The target is a copper chaperone from Leptospira wolffii.

Target sequence: MYELILEGMTCSHCAKTVEKAVLSAEPSSKPSVDLDTQKVTVDNGDIEKISQAIEDSGYSVVSTRKL

Starting nanobody, numbered sequentially along the chain like the target: EVQLQASGGGFVQPGGSLRLSCAASGYTDTILRVGWFRQAPGKEREFVSAISWAGSAYTYYADSVKGRFTISRDNSKNTVYLQMNSLRAEDTATYYCAPAKVVLGRWVPVSADYWGQGTQVTVSS

Structure prediction before any mutation:
């Protein structure tokens, strides 16, 4: 399970866009988006592939943490 | 906190090769990507190459260095390498490594304030 720290995710539409991007890149992942902390948690999947999808949607991925 | 330190620069003739190292220390499991940037005197700092640190290894290159530079990593040594071949005078710069991110399709350091010491690469006859 990984936690990704994002920048630029400031609204509920942003959170939904990010969730869709993650699922598009890794359909079996289980993304959980926390808008207040700018965090995305995923239970599986390639985190670089996930990060690329988030960035292609217009948001930045800054760092990661394995939980 | 994570610290990245570049080394391995030197003086080389055009067409020569150098290998730069970027040693990571501290809380390195928070790094998503490592990027190389360079700055020549009187110019702005520019992106050179990046590699994903976490997950599968993906590599990224500025157009000006594609085919000549190869980025690699050794996570067991907490180190990223930049193999620079076919060096040209225009590659002369101070090279820096930093945690990197993508903002609107552009590679930038994660923090504008986070710079380690650079390593000088000079390509001259």
């Amino acid at each position: 399970m990984y936690e990704l720290i994002l920048e630029g995710m400031t609204c509920s539409h942003c959170a939904k866009t990010v969730e869709k991007a993650v699922l598009s890149a890794e359909p079996s992942s289980k993304p959980s988006v926390d808008l207040d902390t700018q965090k995305v948690t995923v239970d599986n999947g390639d985190i670089e592939k996930i990060s690329q999808a988030i960035e292609d949607s217009g948001y930045s991925v800054v760092s990661t943490r394995k939980l | 906190e994570v610290q990245l330190q570049a080394s391995g620069g030197g003086f080389v003739q055009p067409g020569g090769s150098l290998r730069l190292s970027c040693a990571a220390s501290g809380y390195t499991d928070t790094i998503l990507r490592v990027g190389w940037f360079r700055q020549a005197p009187g110019k702005e700092r520019e992106f050179v190459s990046a590699i994903s640190w976490a997950g599968s290894a993906y590599t990224y290159y500025a157009d000006s260095v594609k085919g000549r530079f190869t980025i690699s990593r050794d996570n067991s040594k907490n180190t990223v390498y930049l193999q620079m071949n076919s060096l040209r005078a225009e590659d002369t710069a101070t090279y820096y490594c930093a945690p990197a991110k993508v903002v609107l399709g552009r590679w930038v350091p994660v923090s504008a304030d986070y710079w380690g010491q650079g390593t000088q690469v000079t390509v001259s006859s």

Nothing here is measured in a lab: the structures are predicted, and every outcome is judged by a computed score for the interface.

## Trial 1: position 33

What does Arg33Lys, in the binder's CDR1, do to the starting design?

Computed binding goes down sharply. Arg33 forms salt bridges with Glu48 and Glu55 on a target helix, whereas the lysine variant has no reliable pose. Lysine keeps the charge, so arginine's longer reach and broad guanidinium group probably matter for spanning both carboxylates. The starting design remains the parent sequence.

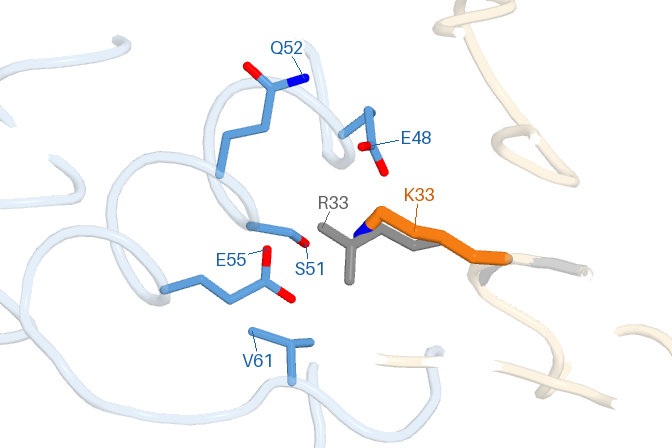
Arg33Lys laid onto the parent's pose near target Glu48 and Glu55, with the old side chain gray, the new one orange and target residues blue. Dashes in these pictures mark polar contacts in a single prediction; the text counts only contacts that most of the models share.

## Trial 2: position 32

How does Leu32Ser, also in CDR1, fare?

It is predicted to be beneficial and joins the parent sequence. Leucine packs against Val61 and Thr64 on a target strand; serine rests against Ser63 instead. The binder's Tyr58 also gains a hydrogen bond to target Asp46. A smaller side chain may let the loop settle more comfortably along the strand.

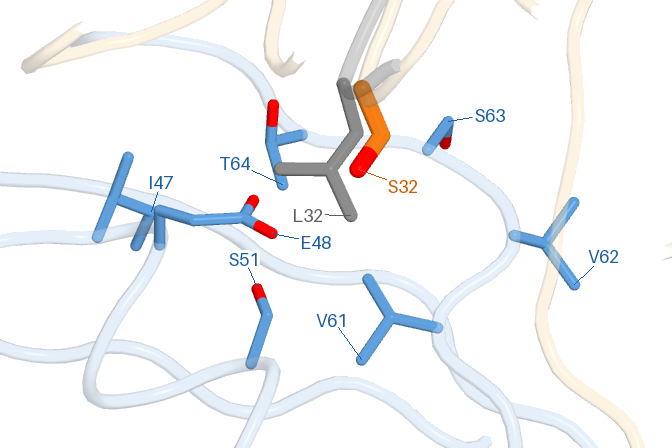
Leu32Ser beside target Val61, Ser63 and Thr64.

## Trial 3: position 32

What follows from Ser32Glu?

The variant is far inferior by the score, so serine stays. The contact with target Ser63 gives way to an uncertain binding arrangement. Glutamate plausibly brings too much length and negative charge to a spot near the target's acidic helix.

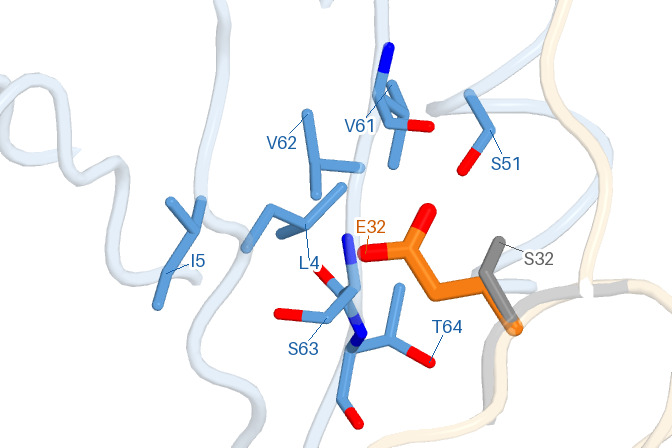
Ser32Glu laid onto the parent's pose near target Val61, Ser63 and Thr64.

## Trial 4: position 33

What is the effect of Arg33Asn?

It is predicted to be strongly deleterious and is discarded. The parent's arginine lies against target Glu48 and pairs with both Glu48 and Glu55; with asparagine, no dependable complex emerges. A short, neutral amide cannot form those salt bridges, which likely explains the drop.

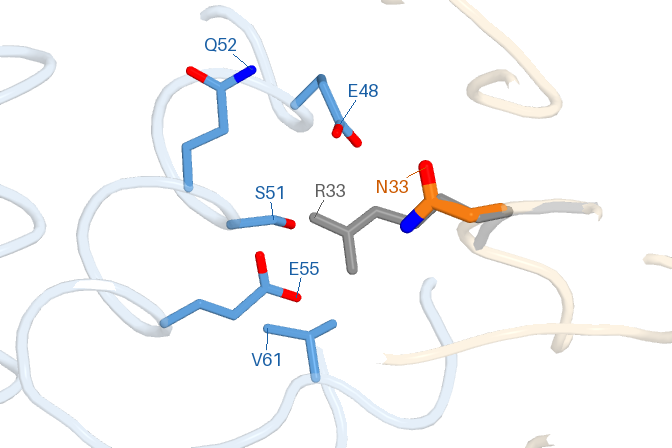
Arg33Asn laid onto the parent's pose near target Glu48 and Glu55.

## Trial 5: position 33

How does Arg33Gln compare with the parent sequence?

Computed binding goes far down, and arginine is retained. Glutamine reaches further than asparagine but offers no charge to target Glu48 and Glu55, and its pose is unresolved. Together with lysine, these results suggest that the site needs both arginine's charge and its shape.

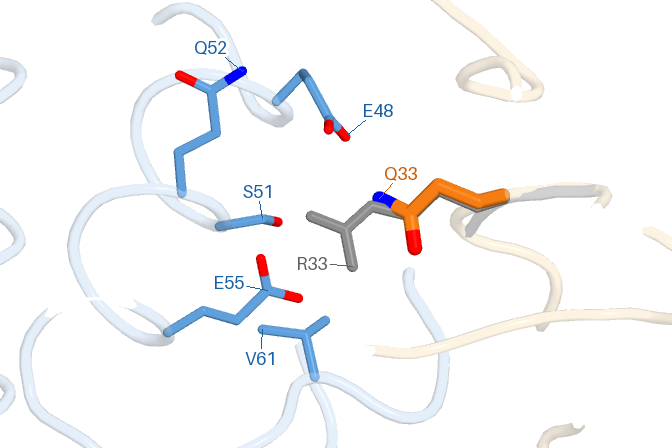
Arg33Gln laid onto the parent's pose near target Glu48 and Glu55.

## Trial 6: position 58

What happens with Tyr58Arg in the binder's CDR2?

By the score it is much inferior, leaving the parent sequence unchanged. Tyrosine hydrogen-bonds to target Asp46, in a loop, and packs against Asp46 and Glu48. The arginine variant cannot be placed with confidence. Although a positive charge seems suited to these acidic neighbors, the flat aromatic ring apparently matters more.

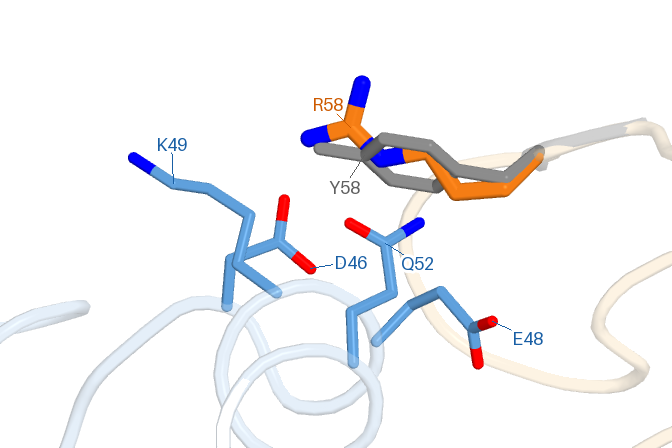
Tyr58Arg laid onto the parent's pose near target Asp46 and Glu48.

## Trial 7: positions 55 and 56

What do Gly55Tyr and Ser56Ala do together in CDR2?

The pair is predicted to be highly deleterious, and neither is kept. Gly55 only grazes target Ile47, and Ser56 just brushes Asp46 and Glu48, yet the variant has no trustworthy pose. Such light contacts do not explain the loss. Tyrosine might crowd the loop, but the two effects cannot be separated.

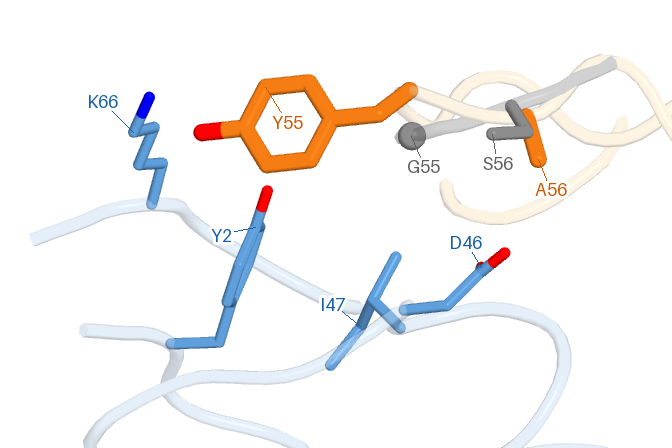
Gly55Tyr and Ser56Ala laid onto the parent's pose near target Asp46 and Ile47.

## Trial 8: position 55

How does Gly55Leu fare on its own?

Computed binding goes down steeply, so glycine remains. Leucine might seem a natural partner for target Ile47, which glycine hardly reaches, but the modelled complex becomes unreliable. The loop may need glycine's unusual backbone freedom, or may lack room for a large side chain.

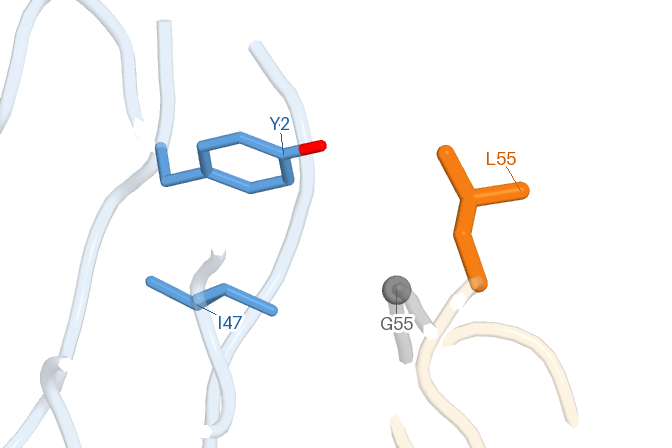
Gly55Leu near target Tyr2 and Ile47.

## Trial 9: position 30

What comes of Thr30Gln in CDR1?

It is predicted to be neutral and is not adopted. Both residues make the same backbone-to-backbone hydrogen bond with target Thr64, which probably explains the tolerance, since that bond needs no particular side chain. The binder's Arg33 loses its packing against target Glu48 at no evident cost.

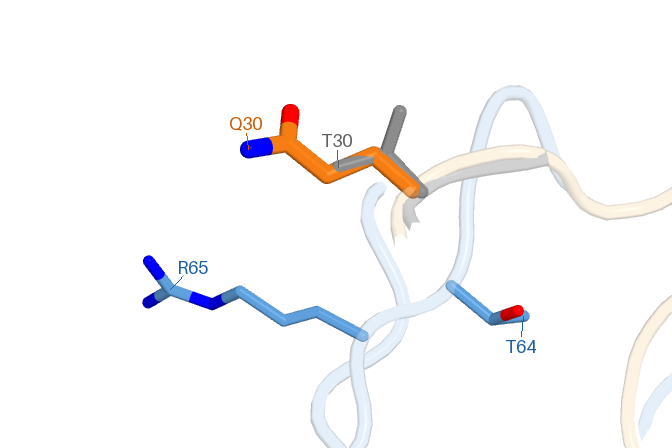
Thr30Gln beside target Thr64 and Arg65.

## Trial 10: positions 58 and 101

What results from combining Tyr58Gln in CDR2 with Lys101Leu in CDR3?

The combination is far inferior by the score and is set aside. In the parent, Tyr58 engages target Asp46 and Glu48, while Lys101 forms a salt bridge with Glu7 on a target strand. The variant lacks both the ring and the charge, and its placement is uncertain. Either mutation could be responsible.

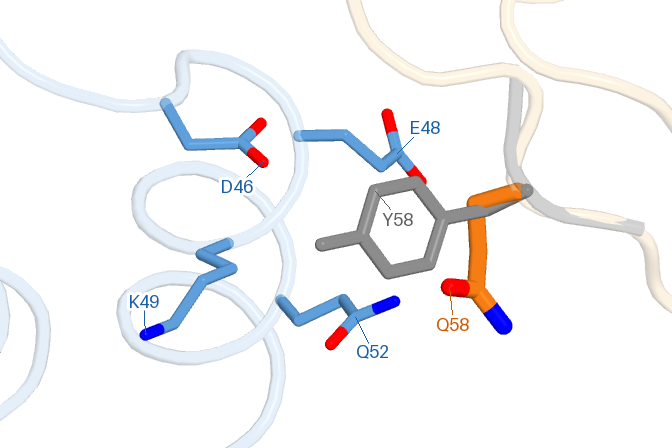
Tyr58Gln laid onto the parent's pose near target Asp46 and Glu48.

## Trial 11: positions 33 and 58

What about Arg33Asn together with Tyr58Pro?

Computed binding goes down heavily, and the parent sequence stands. Arginine's salt bridges to target Glu48 and Glu55 are removed along with tyrosine's bond to Asp46, and no credible pose remains. Arg33Asn alone already causes a large drop, so proline's own effect is unknown.

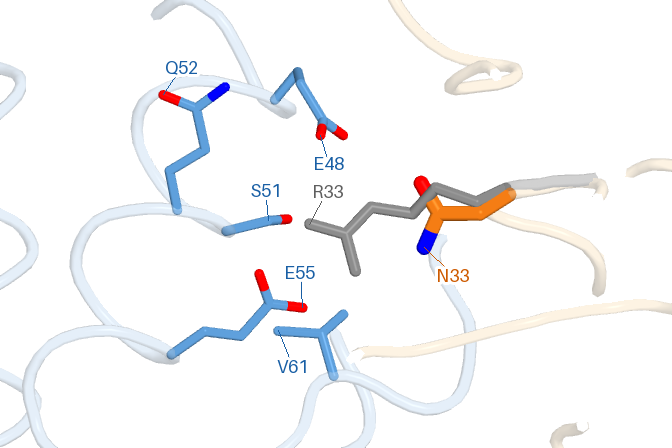
Arg33Asn laid onto the parent's pose near target Glu48 and Glu55.

## Trial 12: position 58

How does the single mutation Tyr58Asn turn out?

It is predicted to be strongly deleterious, so tyrosine stays. The variant has no settled pose. Asparagine can donate hydrogen bonds, but is probably too short to reproduce tyrosine's bond to target Asp46 and too small to cover Glu48. As with arginine, losing the ring appears costly.

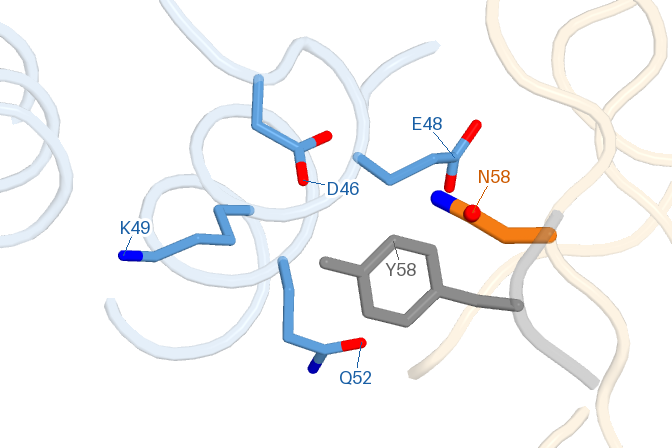
Tyr58Asn near target Asp46 and Glu48.

## Trial 13: position 32

What does Ser32Pro do?

The score marks it as far inferior, and serine is retained. Serine sits against target Ser63, while the proline variant docks unreliably. Proline is compact, but it restricts the backbone and lacks an amide hydrogen, which may distort the loop right beside the binder's Arg33.

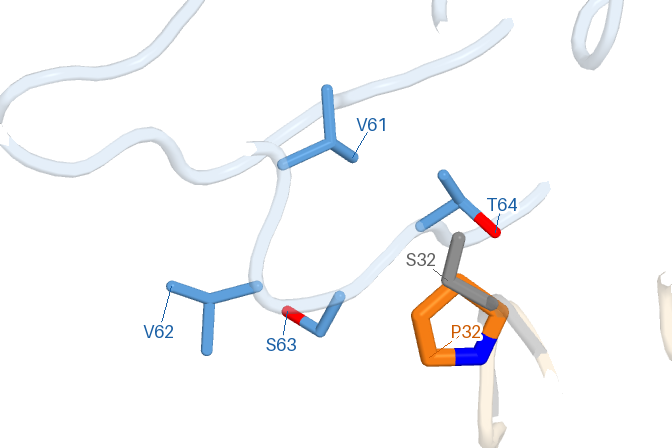
Ser32Pro laid onto the parent's pose near target Ser63 and Thr64.

## Trial 14: position 52

What is the outcome of Ser52Ala in CDR2?

Computed binding goes up, and the mutation enters the parent sequence. Alanine packs against target Glu48 just as serine does, suggesting that the hydroxyl is dispensable. Nearby, the binder's Ser56 gains a backbone hydrogen bond to target Asp46, while Tyr58 loses its bond to Asp46 and gains packing against Lys49. The benefit may come from this small rearrangement.

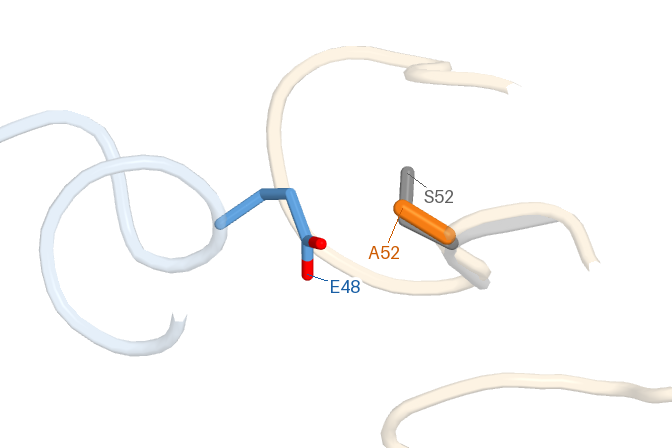
Ser52Ala beside target Glu48.

## Trial 15: positions 29 and 56

How do Asp29Trp in CDR1 and Ser56Arg in CDR2 perform together?

The pair is superior by the score, and both join the parent sequence. Asp29 scarcely contacts target Thr64 and Arg65, whereas tryptophan packs against Arg65, an aromatic ring being a good partner for arginine. Arg56 replaces serine's hydrogen bonds to target Asp46 with a salt bridge.

Elsewhere in the binder, Thr30 gains a backbone hydrogen bond to target Ser63, Ser32 hydrogen-bonds to target Thr64, and Ala54 packs against that same threonine. Arg33 loses its packing on target Glu48 but keeps its salt bridges. Neither mutation is tried alone, so the credit cannot be divided.

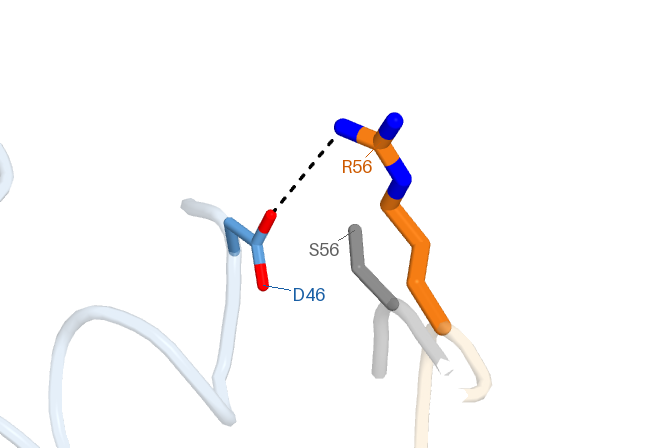
Ser56Arg beside target Asp46.

## Trial 16: positions 56 and 58

What happens when Arg56Lys accompanies Tyr58Glu?

Computed binding goes down by a wide margin, and both are rejected. In this parent, Arg56 pairs with target Asp46, while Tyr58 again hydrogen-bonds to it and packs against Asp46 and Glu48. The variant yields no convincing pose. Glutamate removes the ring and probably repels those acidic residues, though lysine may also contribute.

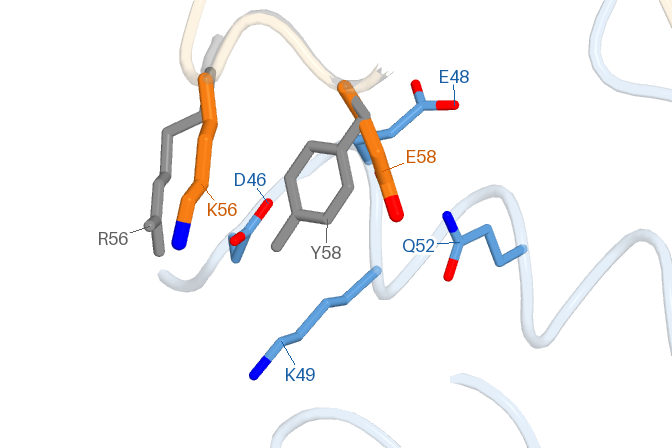
Arg56Lys and Tyr58Glu laid onto the parent's pose near target Asp46 and Glu48.

## Trial 17: positions 30 and 103

What do Thr30Asn in CDR1 and Val103Gln in CDR3 do together?

They are predicted to be deleterious and are not carried forward. Asn30 keeps the backbone-to-backbone hydrogen bond with target Thr64 but loses threonine's bond to Ser63. Val103 only skims target Ser60, and glutamine adds just a faint contact with Glu7. The lost bond may explain the decline, but neither mutation is isolated.

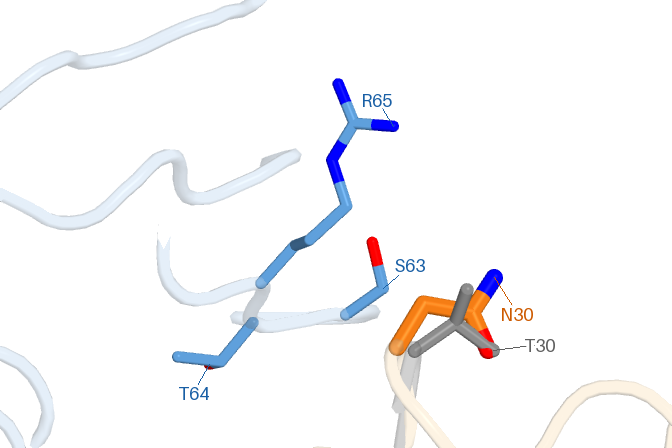
Thr30Asn beside target Ser63, Thr64 and Arg65.

## The resulting design

The best design carries Asp29Trp, Leu32Ser, Ser52Ala and Ser56Arg. It is far superior to the start by the score, and its interface is predicted with confidence.

Final sequence: EVQLQASGGGFVQPGGSLRLSCAASGYTWTISRVGWFRQAPGKEREFVSAIAWAGRAYTYYADSVKGRFTISRDNSKNTVYLQMNSLRAEDTATYYCAPAKVVLGRWVPVSADYWGQGTQVTVSS

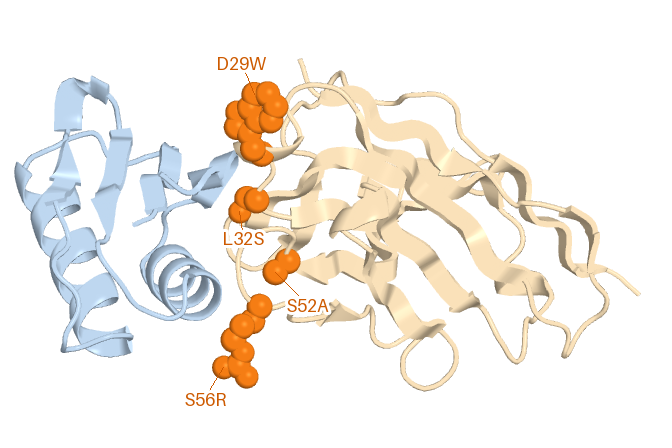
The whole final complex, with the target pale blue, the binder pale orange and side chains that differ from the start as orange spheres.

## What this target wants

The predictions favor a binder that meets the target's acidic patch with particular shapes as well as charge. Binder position 33 needs arginine to bridge target Glu48 and Glu55, and position 58 favors tyrosine against Asp46 and Glu48. Small alanine suits position 52. Arg56 pairs with target Asp46 and Trp29 covers target Arg65, although their predicted benefit is only established jointly.

Along the target's strand, the models favor serine at binder position 32 and backbone hydrogen bonding from position 30, where glutamine is tolerated. Other modelled contacts persist without being tested individually: the binder's framework Tyr60 hydrogen-bonds to target Glu48 and Gln52, Lys101 pairs with target Glu7, Val102 meets target Glu55 and Ser60, and Val110 packs against target Val62.

The predictions argue against replacing the binder's Arg33, even with lysine, exchanging its Tyr58 for a charged or small polar residue, putting a bulky side chain in place of its Gly55, or placing glutamate or proline at position 32.